# Mutating a minibinder against Effusibacillus gamma-glutamylcyclotransferase

The target was gamma-glutamylcyclotransferase from Effusibacillus.

Target sequence: MNSVFVYGTLRPGQRYHKLIEAYVKHSVSATLSGRLYHLPEGYPALVLASDQSHGKRNGPVRGELLYFSEIAQVLPILDELEDYYSPNDPRNLYERVNVSVVTVRGHSASCMVYLFTPDKLPELERRAVHIPNGDWVQWITANSRLIDP

Starting minibinder: MTPERLRRLLKRAPLGLIAAIIDLTQRHARDPQSTPERFNRELDEINARYARVFDRIMREWNAQ

All structures here were modelled, and every statement about binding is a computed prediction, not a measurement.

## The middle of helix 1

Round 1 evaluated L15F in the binder's first helix, which was predicted to hurt binding badly. The leucine had packed against the target's Y16 and L81. Phenylalanine also reached L19 and E80, but the binder shifted, and its R12 lost a backbone hydrogen bond to the target's Y16. The ring was probably too bulky to fit without moving its neighbours.

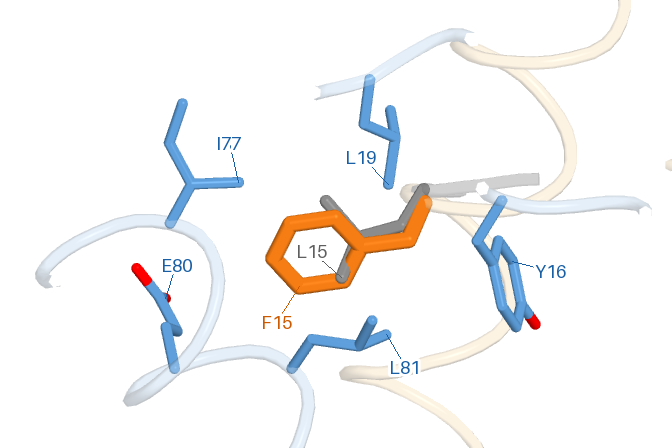
L15F beside the target's Y16, L19, E80 and L81, with the old side chain gray, the new one orange and target residues blue. In every panel, a dashed line is a polar contact in that particular model; some don't hold up in repeat predictions, and the text doesn't count them.

In round 2, the variant combining G16V, I22W and Q26K lost heavily to the working design on predicted affinity. The binder's G16 had grazed the target's Y16, while I22 had packed against the target's K18 and Q26 had hydrogen-bonded to it. No reliable complex emerged afterwards. Crowding or repulsion between lysines could have contributed, but the mutations could not be judged separately.

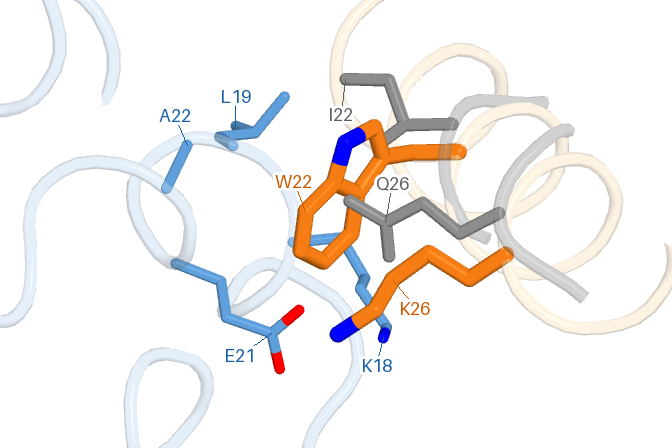
Q26K and I22W laid onto the earlier pose, near the target's K18, L19, E21 and A22.

Q26D, in round 3, left the binder's modelled hold on the target about as it was. The hydrogen bond to the target's K18 became a salt bridge, but the aspartate also sat near the target's negative E21. Attraction and repulsion may have cancelled, and the starting sequence remained the working design.

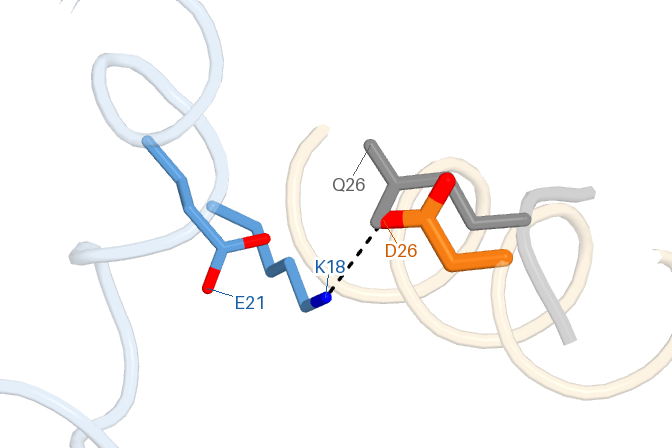
Q26D with the target's K18 and E21.

## The start of helix 1 and the contacts of helix 2

For the L9S variant of round 4, the interface was predicted to bind better, and the mutation was carried forward. Neither leucine nor serine made steady contact with the target. Elsewhere, the binder's R12 gained a hydrogen bond to the target's Y43, and its R5 stopped packing against E41. Any benefit was presumably indirect.

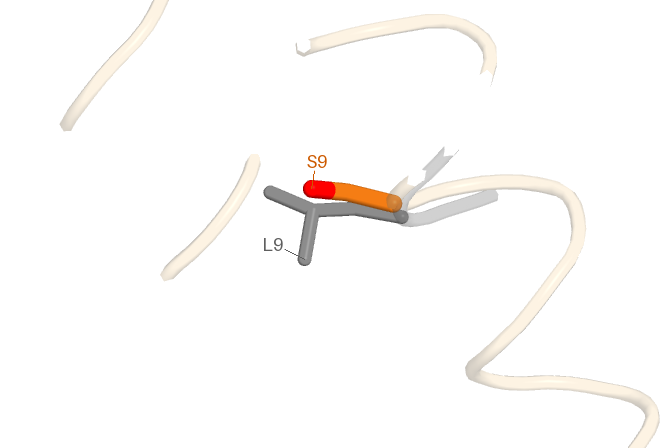
L9S, with no target residue close enough to be drawn.

Round 5 combined R5K, D23S and Y50W, and the prediction was a steep decline from the working design. Lysine kept the salt bridge to the target's E41, and tryptophan, on helix 2, packed against the target's P149 as tyrosine had. Serine still touched the target's K18 but could not form the aspartate's salt bridge. That was the clearest loss, though nothing tied the decline to it alone.

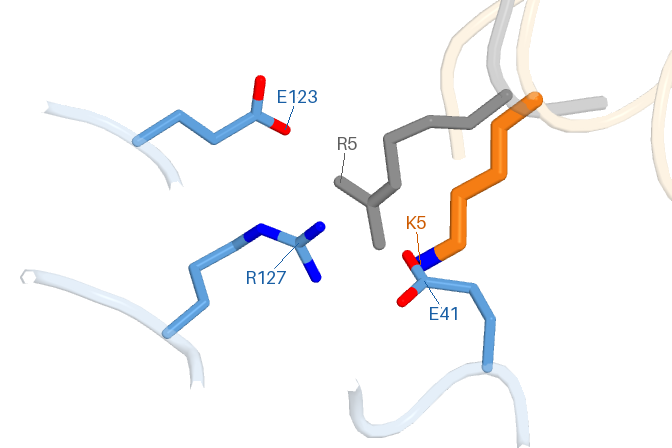
R5K among the target's E41, E123 and R127.

Round 6 evaluated R12V, Y50I and V53W together, which greatly hurt computed binding. The binder's R12 had packed against the target's Y43 and L81 and hydrogen-bonded to Y16, Y43 and the L81 backbone. Valine only brushed Y16 and L81, although the binder's R8 took over two of the hydrogen bonds. Positions 50 and 53 both lost their packing against the target's P149. Removing the well-connected arginine was a plausible cause, but helix 2 could have shared the blame.

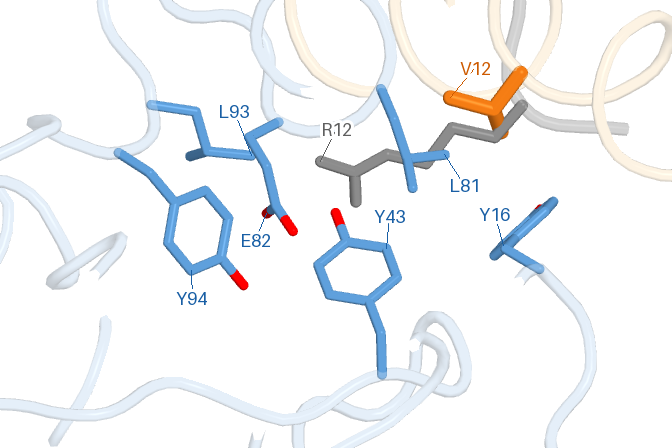
R12V facing the target's Y16, Y43, L81 and E82.

## Around the target's K18, L19 and P149

In round 7, the I22K variant lost to the working design on predicted affinity by a wide margin. Isoleucine had packed against the target's K18, whose long hydrocarbon stem can serve as a nonpolar surface. With lysine, the binder could not be placed with confidence. Putting one positive charge beside another likely spoiled that packing.

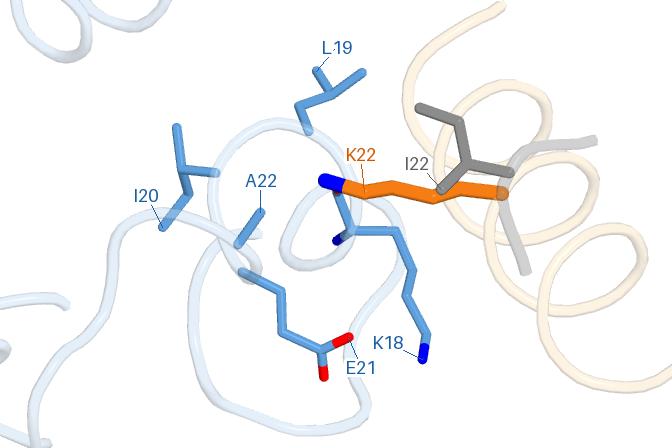
I22K laid onto the earlier pose, near the target's K18, L19 and E21.

R49L, in round 8, left the predicted hold essentially unchanged and was not kept. Neither side chain at this helix 2 position touched the target steadily, so the added hydrophobicity apparently had nothing to act on.

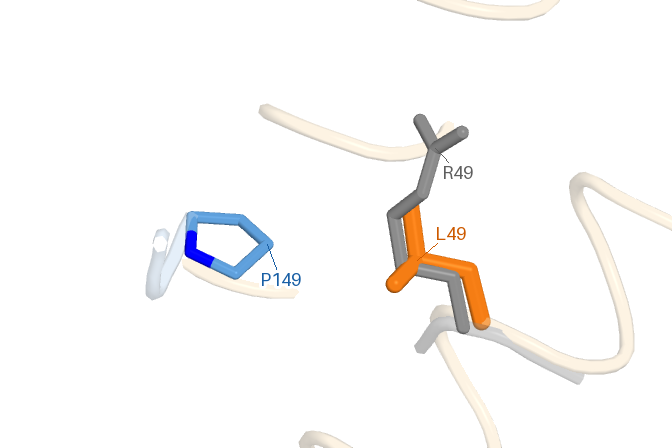
R49L and the target's P149.

For the A19F variant of round 9, the interface was expected to bind far worse. The binder's alanine had packed against the target's L19, and the mutant gave no dependable bound structure. The likely reading was that the helix lay too close to the target here to admit a ring.

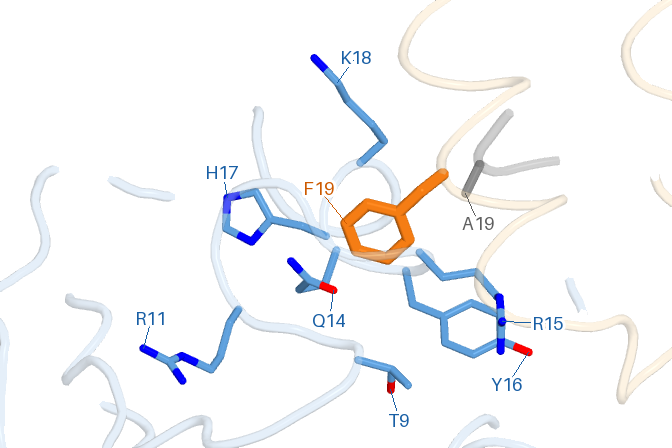
A19F laid onto the earlier pose, near the target's R15, Y16, H17 and K18.

## The target's acidic patch and the interface margins

Round 10 tested K11R, and predicted affinity declined from the working design. The binder's lysine had packed against the target's E80, hydrogen-bonded to its backbone and formed a salt bridge with D83. Arginine kept only the packing. The charge was the same, so the shape and reach of the charged tip seemed to matter.

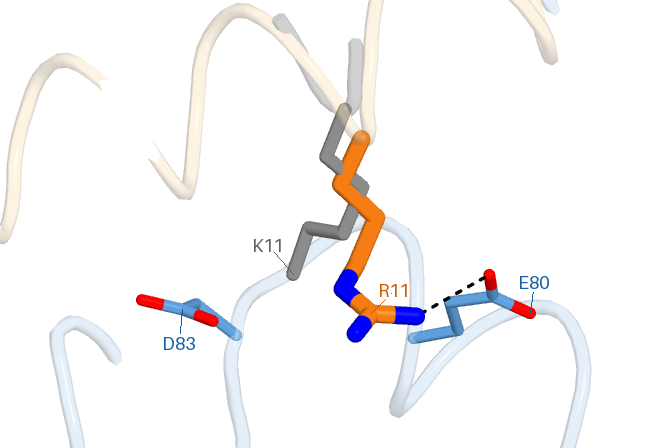
K11R beside the target's E80 and D83.

Round 11 evaluated R49M, which neither helped nor hurt predicted binding to any clear degree. Unlike arginine, methionine packed against the target's P149, while the binder's R12 lost its hydrogen bond to the target's Y43. The new contact brought no net gain, and R49 stayed.

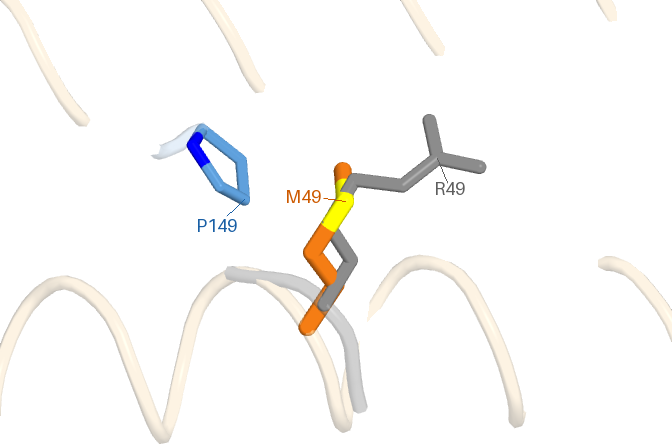
R49M next to the target's P149.

In round 12, the P14L variant beat the working design on computed affinity and replaced it. Position 14 made no steady target contact before or after. However, the binder's K11 and R12 gained salt bridges to the target's E80 and E82, respectively, and its R7 gained a hydrogen bond to Y85, while the R12 bond to Y43 disappeared. Proline restricts the backbone and lacks an amide hydrogen, so leucine may have let helix 1 present these side chains better.

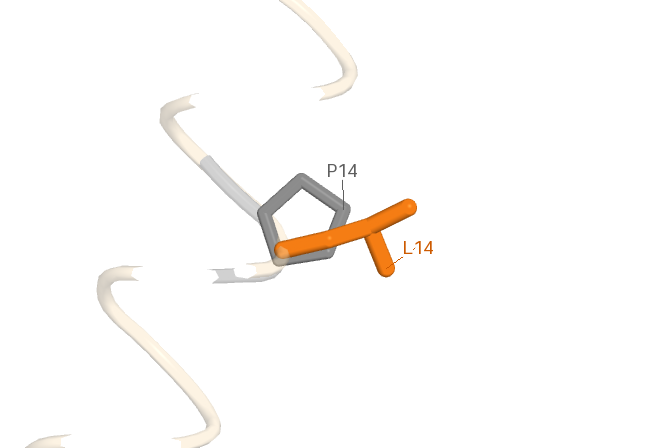
P14L, with no target residue near enough to be shown.

## Along the binding face of helix 1

D23G, in round 13, left the modelled hold much as it was and was not adopted. Aspartate had packed against the target's K18 and formed a salt bridge with it, whereas glycine hardly reached it. This bridge therefore looked dispensable, perhaps because water competes well for exposed charges. Its loss also became a weaker explanation for round 5.

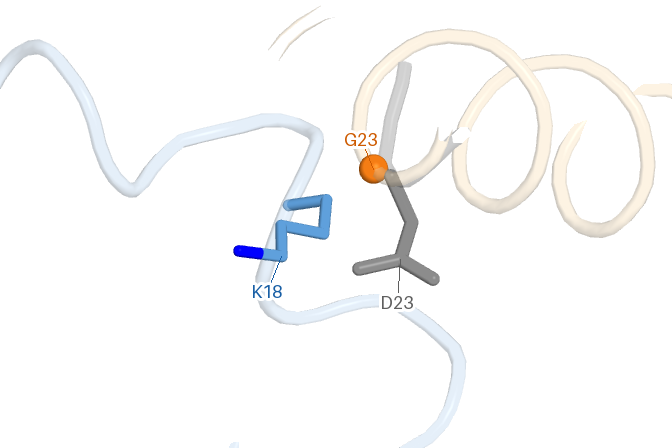
D23G and the target's K18.

For round 14's combination of L15N, I22V and R56F, the interface was predicted to bind much worse. Asparagine still touched the target's Y16 and L81 but lost the contact with L19 that leucine had by then acquired. Valine kept packing against the target's K18, and phenylalanine packed against P149, which arginine had only grazed. The binder's R12 also stopped packing against the target's L81. A polar amide among hydrophobic residues was a reasonable suspect, though it was never tested alone.

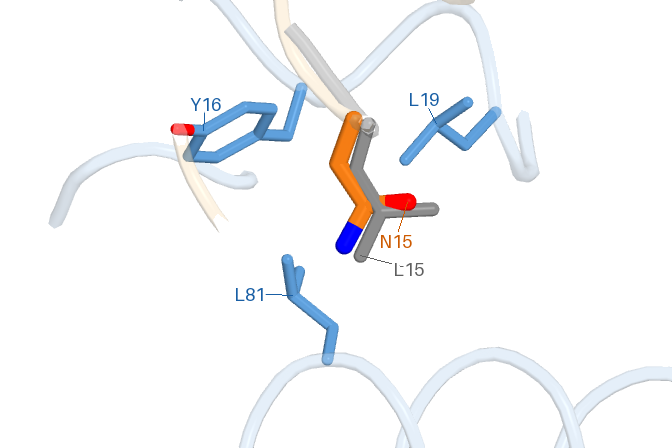
L15N among the target's Y16, L19 and L81.

Round 15 tested K11H, and the prediction was a decline from the working design. Histidine packed against and hydrogen-bonded to the target's E80, but lysine's salt bridges to E80 and D83 were gone. The binder's L15 also lost contact with the target's L19. Shorter and mostly neutral, histidine, like arginine, seemed unable to reproduce lysine's fit between the two acids.

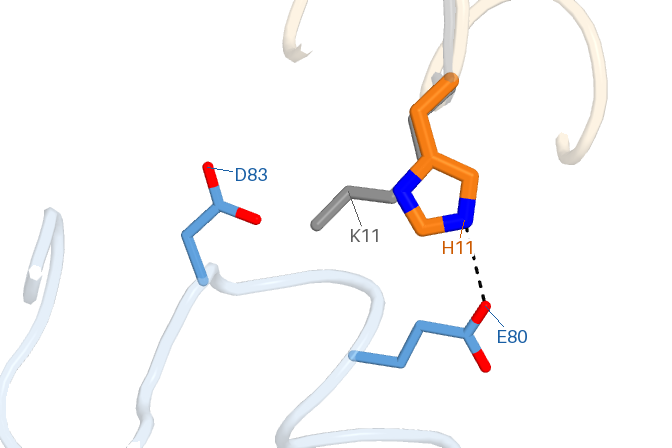
K11H beside the target's E80 and D83.

Round 16 evaluated R7G, R8I and K11E together, which severely hurt predicted binding. The binder's R7 had paired with the target's D83 and hydrogen-bonded to Y85, its R8 had packed against D83 and L93, and its K11 had bridged E80 and D83. The variant yielded no trustworthy complex. Removing three positive charges and adding a negative one probably made this stretch incompatible with the acidic patch.

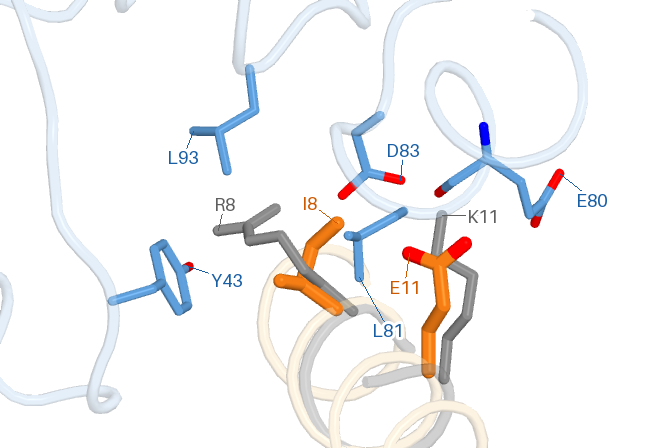
R8I and K11E laid onto the earlier pose, near the target's E80, L81, D83 and L93.

In round 17, the variant carrying T25K, Q26D and E37A won against the working design on predicted affinity, and all three mutations were kept. Positions 25 and 37 had no steady target contact in either form. D26 again replaced a hydrogen bond to the target's K18 with a salt bridge, while lying near E21. Because Q26D alone had made little difference in an earlier background, the gain may have depended on its companions, but the contacts did not show how.

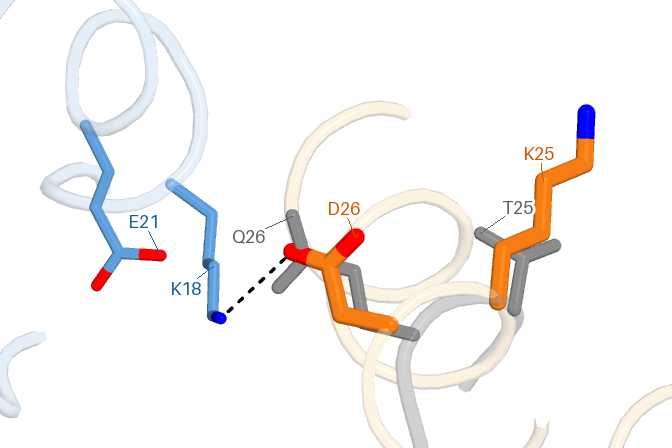
Q26D and T25K, with the target's K18 and E21.

## What the target wants from a binder

The best design carried L9S, P14L, T25K, Q26D and E37A. It was predicted to bind far better than the starting minibinder, with a confidently modelled interface.

Final sequence: MTPERLRRSLKRALLGLIAAIIDLKDRHARDPQSTPARFNRELDEINARYARVFDRIMREWNAQ

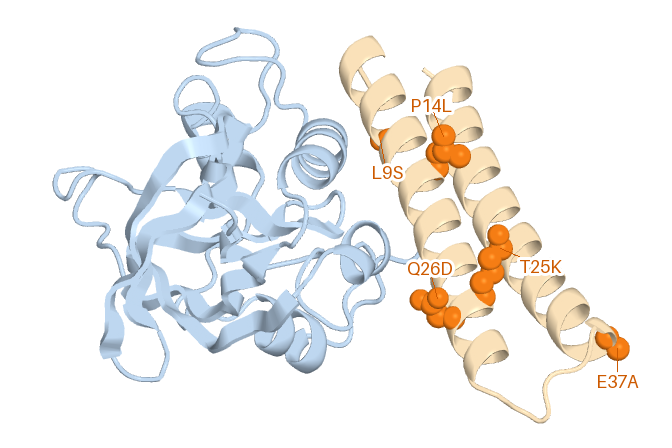
The whole final complex, with the target pale blue, the binder pale orange and side chains that differ from the start as orange spheres.

The predictions favored a binder whose first helix carried most of the interface, beginning with a positive stretch facing the target's E80, E82 and D83. Lysine suited binder position 11 better than arginine or histidine. R7 and R8 paired with the target's D83, and R12 reached Y16, Y43, L81 and E82, although these arginines were only ever replaced in combinations.

Further along, the predictions favored closely fitting nonpolar side chains: leucine at binder position 15 against the target's Y16, L19 and L81, alanine at 19 against L19, and isoleucine at 22 against K18. The untested I18 also packed against the target's L19. Binder positions 23 and 26 were more forgiving, and helix 2 made only light contacts around the target's D148 and P149. Away from direct contact, serine at 9 and leucine at 14 were preferred.

The changes to avoid, by these predictions, were phenylalanine at binder position 15 or 19, lysine at 22, and stripping away the positive charges that faced the target's acidic patch.